# Exploring a minibinder for a DUF4252 protein

The target is a DUF4252 domain-containing protein from Saprospirales.

Target sequence: MRNILLYALLALLPAMASGQSKYITQFYNHYKAQEEVTNLNLRGFVLSLASTFTDDKDAKKILRKVSHLRLLMMEDENLVSPQQYTSLIRGIKSDHFEELMMLREENQRIEFFLREEGETITDVLMLLHGDGEFLMLSLEGALKFSDLNNLKLDIDGGEHFSKIPDRKPKA

Starting binder sequence: MLRRRRRKLRRLLRFLERERKRFARIYRRRRSGGDDDGDYIVYVLSPLELVRYLIKAVYDEEDDDDDEDDEIVYRAILREIDPV

Modelled complex:
């Protein structure tokens, strides 16, 4: 019986390393049915089809590398308590997500996480938790940091940002 | 059902535009102070911009009845906004 349990645990290791985080899935499923919540759950074939309608060549390339996009948005009421938010973060950190950035601006907490296998980003998670609003944006796929930096962000009528940090500023 | 999903999609687009403008202000403020750490705002803006491009492209094509493939993708996206 002990050897069978060992083989079962070994069989689970590859799935956990390559699978989507159960904490993101459980969190998404918990909130998705609420009237006040805007949710989006796009799988790879829909993302591939949608990329054909995107004129931006860099965005199209990234969309083809994303296998799953999930989003929750709340704008009139933030249904996510601080405790539920902390629990989500604790859960994804146990799934080897690393925080790249935390920002506190205009009564919002914005946090950016990623999960890597080798040089490949397998997950990107953006969280915004503020007074009266919430956003979770989860991307799964096979991305590079350069993919994120190749999107042209038009902030000042044509000026673009394309700098890739090598590491987080602090731990 | 479709009217509710279209309304939620439109709200999402407005939210994403508002947040893009907010982070652009934060970036400009931090960069004008000589702080290269402002460039890390790109990591936050990039996923938002990706979703905005996806939704805007499909949403703007909803009135074109001559392209059946566009309609299929648009309806697939609409169905995922509020799955019942």
């Amino acid at each position: 019986m002990r050897n069978i349990l060992l083989y079962a645990l070994l069989a689970l290791l590859p799935a956990m390393a390559s699978g989507q985080s159960k904490y993101i899935t459980q969190f998404y499923n918990h909130y998705k049915a609420q009237e006040e919540v805007t949710n989006l759950n796009l799988r790879g074939f829909v993302l591939s089809l949608a990329s054909t309608f995107t004129d931006d060549k860099d965005a199209k390339k990234i969309l083809r590398k994303v296998s799953h996009l999930r989003l929750l948005m709340m704008e009139d009421e933030n249904l996510v308590s601080p405790q539920q938010y902390t629990s989500l973060i604790r859960g994804i950190k146990s799934d080897h997500f690393e925080e790249l950035m935390m920002l506190r601006e205009e009564n919002q907490r914005i946090e950016f996480f990623l999960r890597e296998e080798g040089e490949t980003i397998t997950d990107v998670l953006m969280l915004l938790h503020g007074d009266g609003e919430f956003l979770m944006l989860s991307l799964e796929g096979a991305l590079k940091f350069s993919d994120l930096n190749n999107l042209k962000l038009d902030i000042d009528g044509g000026e673009h940002f394309s700098k890739i940090p090598d590491r987080k500023p602090k731990a | 059902m479709l009217r509710r999903r279209r309304r939620k999609l439109r709200r999402l687009l407005r939210f994403l535009e508002r947040e893009r403008k907010r982070f652009a202000r934060i970036y400009r403020r931090r960069r004008s102070g000589g702080d290269d750490d402002g460039d890390y705002i790109v990591y936050v803006l990039s996923p938002l911009e990706l979703v905005r491009y996806l939704i805007k492209a499909v949403y703007d094509e909803e009135d074109d009845d001559d392209d059946e493939d566009d309609e299929i993708v648009y309806r697939a996206i609409l169905r995922e906004i509020d799955p019942v």

All structures and outcomes here are computed predictions, not measurements.

## 1. Positions 23 and 31

Q: Does changing the binder's phenylalanine 23 to threonine and arginine 31 to methionine raise, lower or preserve predicted binding?

A: It roughly preserves it, and the starting design remains the parent sequence. Phe23 packs against target Leu103, Ile110 and Met126, whereas threonine only grazes Ile110. Methionine loses the salt bridge to target Glu159. New contacts elsewhere may compensate.

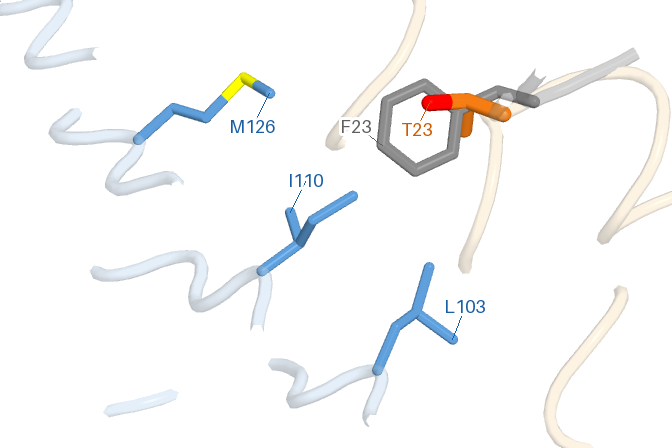
Phenylalanine 23 to threonine near Leu103, Ile110 and Met126, with the old side chain gray, the new one orange and target residues blue. Here and below, any dashes link polar atoms that lie close in one sampled model; the text goes by what most predictions agree on, which may be fewer bonds.

## 2. Positions 44 and 45

Q: Is there a predicted binding penalty from valine 44 to asparagine with leucine 45 to methionine?

A: Yes, a large one, and no reliable complex emerges. In the parent sequence, Val44 meets target Met101, Ile110 and Met126, while Leu45 meets target Leu153. A polar amide probably suits that oily patch poorly, though neither change is tested alone.

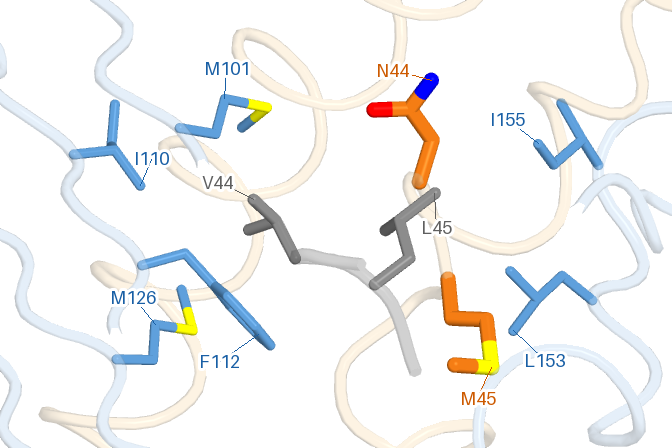
Valine 44 to asparagine and leucine 45 to methionine, overlaid on the parent's pose near target Met101, Met126 and Leu153.

## 3. Positions 11, 26 and 36

Q: With arginine 11 to glycine, isoleucine 26 to arginine and aspartate 36 to tyrosine, would predicted binding stay the same?

A: No, it would fall sharply, leaving the binder's placement uncertain. Ile26 originally rests on target Leu103 and Glu105, Arg11 only brushes the target, and Asp36 has no stable partner. Lost packing or glycine's weakening of the first helix could be responsible.

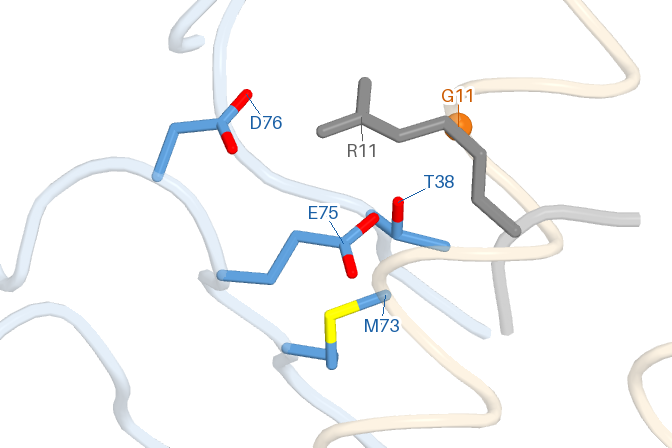
Arginine 11 to glycine, overlaid on the parent's pose near target Met73 and Glu75.

## 4. Positions 11 and 22

Q: Which way does predicted binding move with arginine 11 to serine and arginine 22 to aspartate?

A: Far down, with no trustworthy docking. The binder's Arg22 forms salt bridges with target Glu106 and Glu133, which would likely repel aspartate. Arg11 makes little contact, yet both variants replacing it fare badly, so it may matter too.

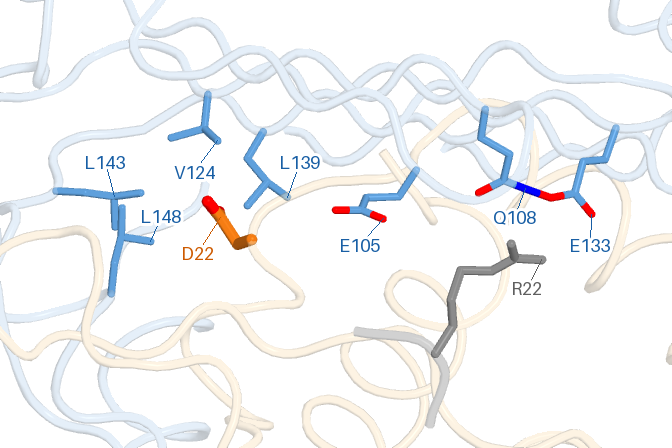
Arginine 22 to aspartate, overlaid on the parent's pose near target Glu105, Gln108 and Glu133.

## 5. Positions 24 and 57

Q: Any predicted penalty from alanine 24 to tyrosine and alanine 57 to methionine?

A: None, and no bonus either, so the parent sequence stays. Tyrosine keeps alanine's contact with target Ile155 and adds Asp156, while methionine loses Ala57's contact with target Phe53. The effects may cancel.

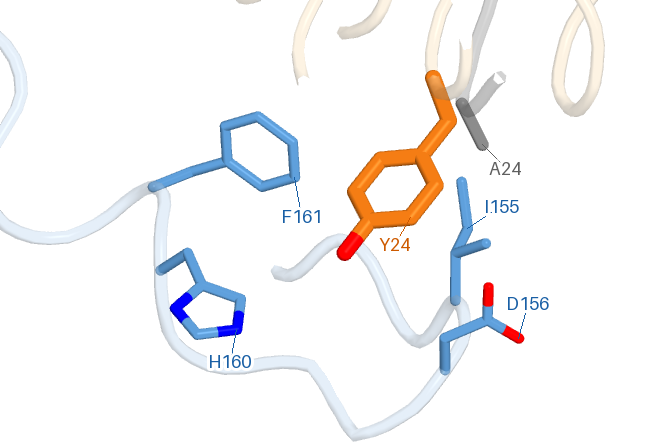
Alanine 24 to tyrosine beside target Ile155 and Asp156.

## 6. Positions 36, 39 and 76

Q: Would predicted binding hold with aspartate 36 to asparagine, aspartate 39 to histidine and alanine 76 to methionine?

A: No, it would drop steeply, without a dependable bound structure. Histidine cannot reproduce Asp39's salt bridge to target Lys163. Ala76 originally just grazes target Val46, and Asp36 has no lasting contact. Lost negative charge and added bulk are both possible causes.

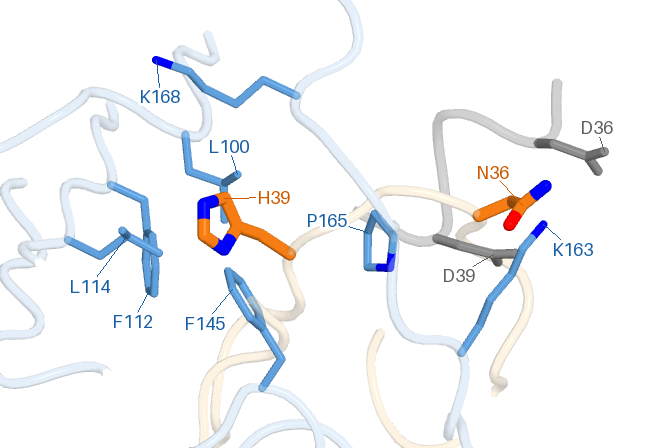
Aspartate 39 to histidine and aspartate 36 to asparagine, overlaid on the parent's pose near target Lys163 and Lys168.

## 7. Positions 43, 52 and 53

Q: Do tyrosine 43 to alanine, arginine 52 to tyrosine and tyrosine 53 to lysine raise, lower or preserve predicted binding?

A: They raise it, and this variant becomes the parent sequence. Lys53 trades tyrosine's packing on target Ala59 and Leu151 for a salt bridge with Asp56. Ala43 gives up extensive packing, only skimming target Leu100 and Phe112, and neither residue at 52 holds a contact. The new charge pair may help, or the smaller residue may let the helix settle.

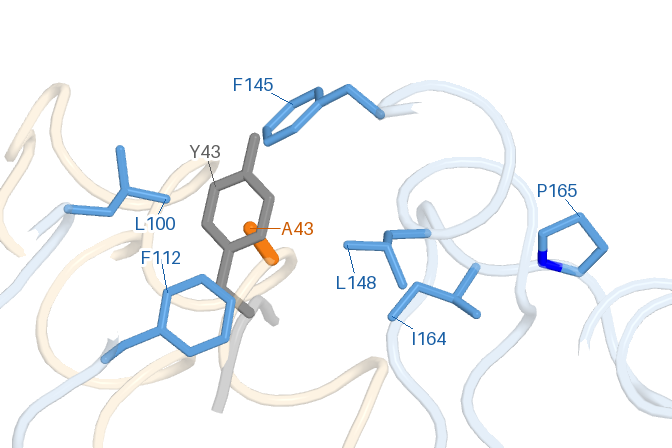
Tyrosine 43 to alanine near target Leu100, Phe112 and Phe145.

## 8. Positions 30 and 61

Q: Is a binding penalty expected from arginine 30 to tyrosine and glutamate 61 to lysine?

A: No, a bonus, and both changes join the parent sequence. Tyr30 lies against target Leu103, which arginine hardly reaches, and a ring plausibly covers leucine better. Position 61 touches target Phe53 before and after, but its charge reversal could also contribute.

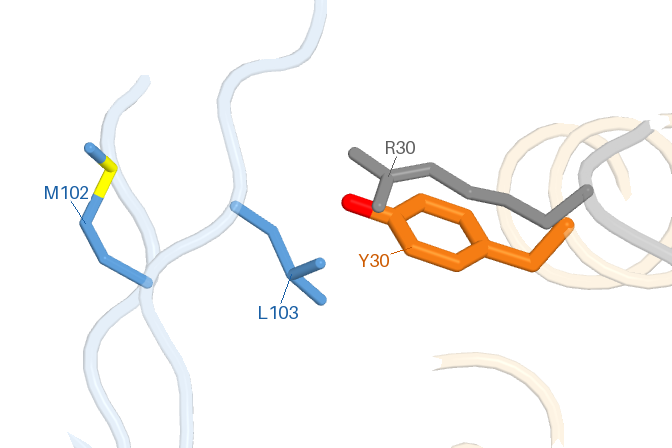
Arginine 30 to tyrosine beside target Met102 and Leu103.

## 9. Positions 49 and 50

Q: If glutamate 49 to tyrosine and leucine 50 to tryptophan were the only differences, would predicted binding remain the same?

A: No, it would decrease. Tyr49 keeps target Leu151 but loses Leu153 and a hydrogen bond to Asp154's backbone. Trp50 retains target Ile62 while exchanging Ala59 and Leu63 for Leu139 and Leu148, suggesting the ring is too big for leucine's niche.

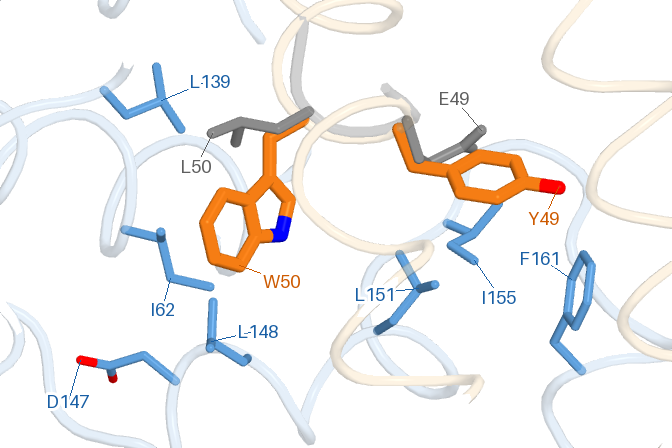
Leucine 50 to tryptophan and glutamate 49 to tyrosine near target Ile62, Leu139 and Leu151.

## 10. Positions 20, 31 and 37

Q: How does predicted binding respond to arginine 20 to alanine, arginine 31 to lysine and aspartate 37 to asparagine?

A: It weakens. All three positions disengage, losing a hydrogen bond to target Asp154's backbone and salt bridges to Glu159 and Lys168, respectively. Variant 1 tolerates losing the Glu159 bridge, so the other losses may matter more.

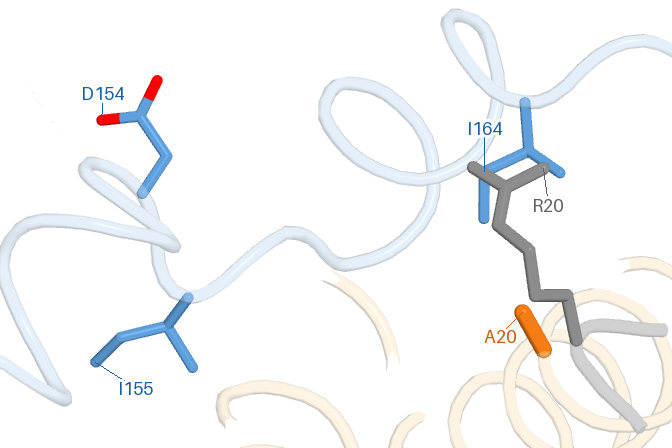
Arginine 20 to alanine near target Asp154 and Ile155.

## 11. Positions 19 and 49

Q: Do glutamate 19 to glutamine and glutamate 49 to leucine carry a predicted cost?

A: No cost and no gain, so neither is kept. Gln19 still touches target Leu128 and removes a negative charge near Glu133. Leu49 retains target Leu153 but loses Leu151 and the Asp154 hydrogen bond, perhaps offsetting that relief.

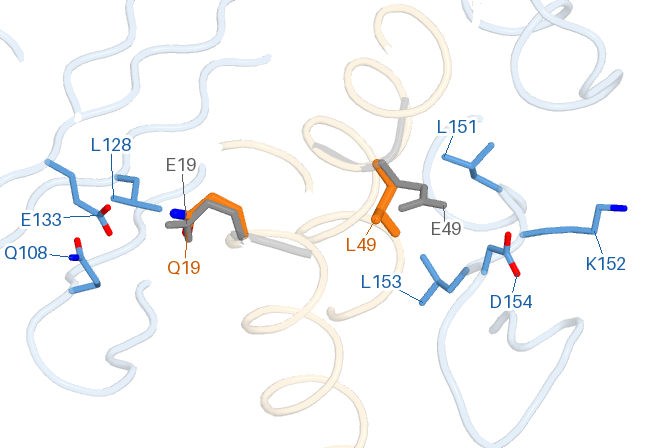
Glutamate 49 to leucine and glutamate 19 to glutamine near target Leu153, Leu128 and Glu133.

## 12. Positions 15, 19 and 49

Q: Would predicted binding be unchanged by phenylalanine 15 to leucine, glutamate 19 to arginine and glutamate 49 to leucine?

A: No, it would decline, even though Arg19 gains a salt bridge to target Glu133 and a hydrogen bond to Gln108. Leu49, tolerated in variant 11, now touches target Asp154 and Ile155. Leu15 keeps target Met73 and adds Thr38 but loses Glu75, Glu133 and Leu135, making the missing ring a likely cause.

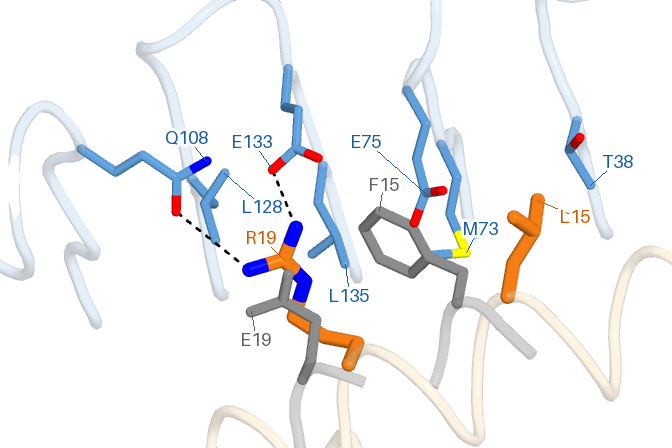
Phenylalanine 15 to leucine and glutamate 19 to arginine near target Met73, Glu133 and Leu135.

## 13. Positions 30 and 46

Q: Do tyrosine 30 to serine and serine 46 to leucine raise, lower or preserve predicted binding?

A: They lower it. Ser30 loses contact with target Leu103. Leu46 adds packing on target Phe161 and Ile164 but cannot make serine's hydrogen bond to Leu148's backbone. The extra nonpolar contact apparently fails to repay these losses.

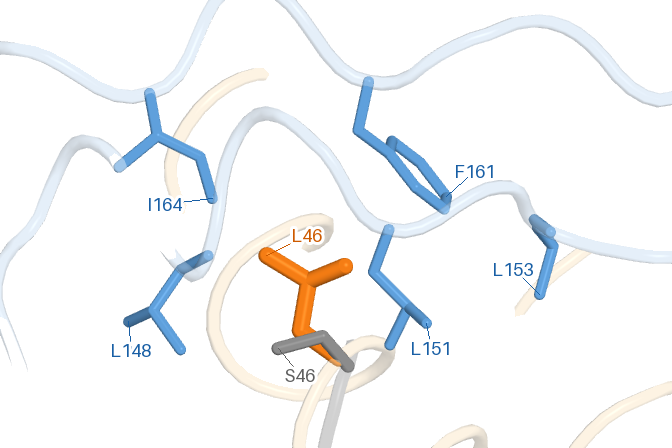
Serine 46 to leucine among target Leu148, Leu151, Phe161 and Ile164.

## 14. Positions 12, 26 and 54

Q: Any predicted penalty from leucine 12 to threonine, isoleucine 26 to lysine and leucine 54 to valine?

A: Yes, a heavy one. Thr12 keeps target Met73 but loses Leu71, and Val54 keeps target Leu63 but loses Ala50. Lys26 adds a salt bridge to target Glu105, which isoleucine merely touches. The shorter side chains at 12 and 54 probably leave gaps, and both favor helices less than leucine.

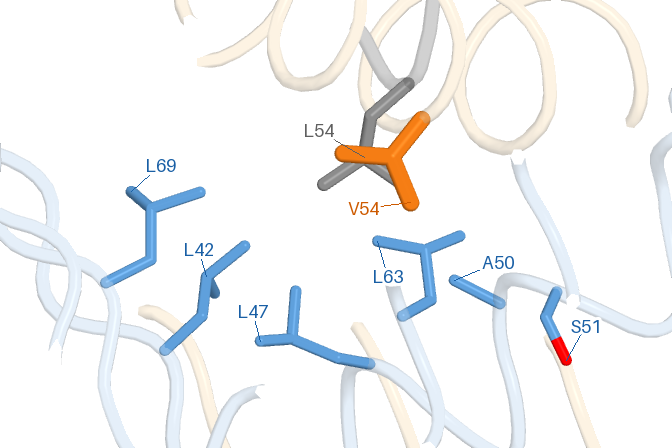
Leucine 54 to valine near target Ala50 and Leu63.

## 15. Positions 37 and 40

Q: With aspartate 37 to asparagine and tyrosine 40 to phenylalanine, would predicted binding remain the same?

A: Yes, approximately, and the parent sequence stands. Asn37 keeps target Met101 but loses the Lys168 salt bridge. Phe40 stays on target Phe145, trading backbone hydrogen bonds with Arg167 and Lys168 for packing on Leu100 and Met101. This tolerance points toward position 20 in variant 10.

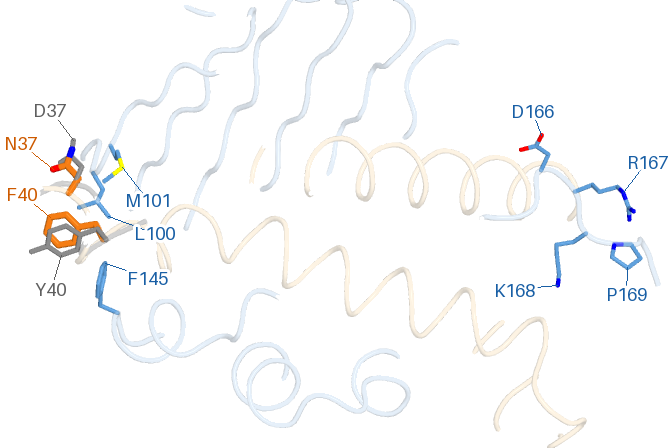
Tyrosine 40 to phenylalanine and aspartate 37 to asparagine near target Met101, Phe145 and Lys168.

## 16. Positions 20, 26 and 44

Q: What happens to predicted binding with arginine 20 to lysine, isoleucine 26 to serine and valine 44 to leucine?

A: It falls. Lys20 loses the hydrogen bond to target Asp154, and Leu44 keeps target Met101 and Phe112 but loses Leu100. Ser26 gains a hydrogen bond to target Glu105. Every variant altering these positions fares worse, though always with accompanying changes.

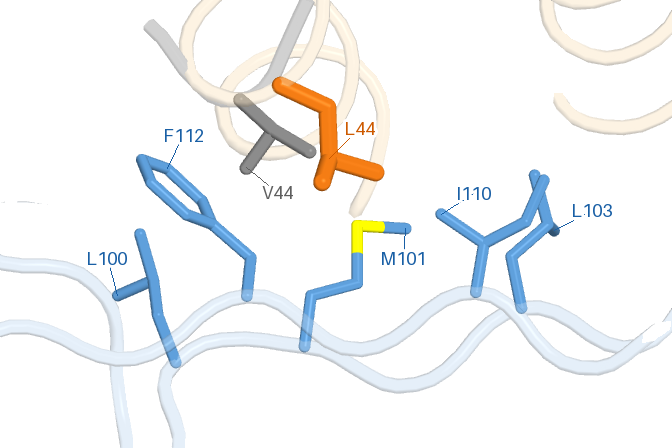
Valine 44 to leucine near target Leu100, Met101 and Phe112.

## What this target wants

The best design is variant 8, which carries variant 7's changes too. It is predicted to bind far better than the starting design, with a confidently modelled interface.

Final binder sequence: MLRRRRRKLRRLLRFLERERKRFARIYRRYRSGGDDDGDYIVAVLSPLELVYKLIKAVYDKEDDDDDEDDEIVYRAILREIDPV

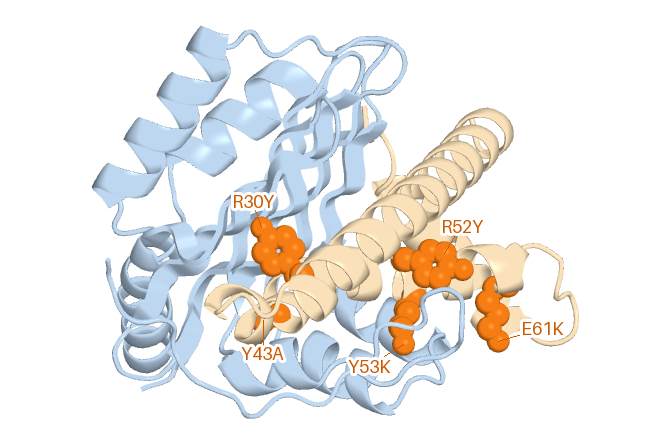
The final complex, with the target pale blue, the binder pale orange and side chains that differ from the start as orange spheres.

Because changes come in groups, preferences at single positions are inferences. The predictions favor well-fitted hydrophobic side chains on the binder: Leu12 and Phe15 over target Met73, Ile26 and Tyr30 along the target's Leu103 to Glu105 stretch, Val44 against target Met101 and Phe112, and Leu50 and Leu54 around target Leu63. A small alanine suffices at 43.

Around that core, they favor positive charges facing acidic target residues, with Arg22 at Glu106 and Glu133 and Lys53 at Asp56. Binder Arg20 and Ser46 supply hydrogen bonds to the target's backbone. Binder positions 23, 24, 31, 37, 40 and 57 appear more forgiving.

The predictions argue against a negative charge at 22, polar residues at 26 or 44, shorter side chains at 12, 15 or 54, and extra bulk at 46 or 50. In these variants, a new salt bridge does not rescue lost hydrophobic packing when those core positions shrink.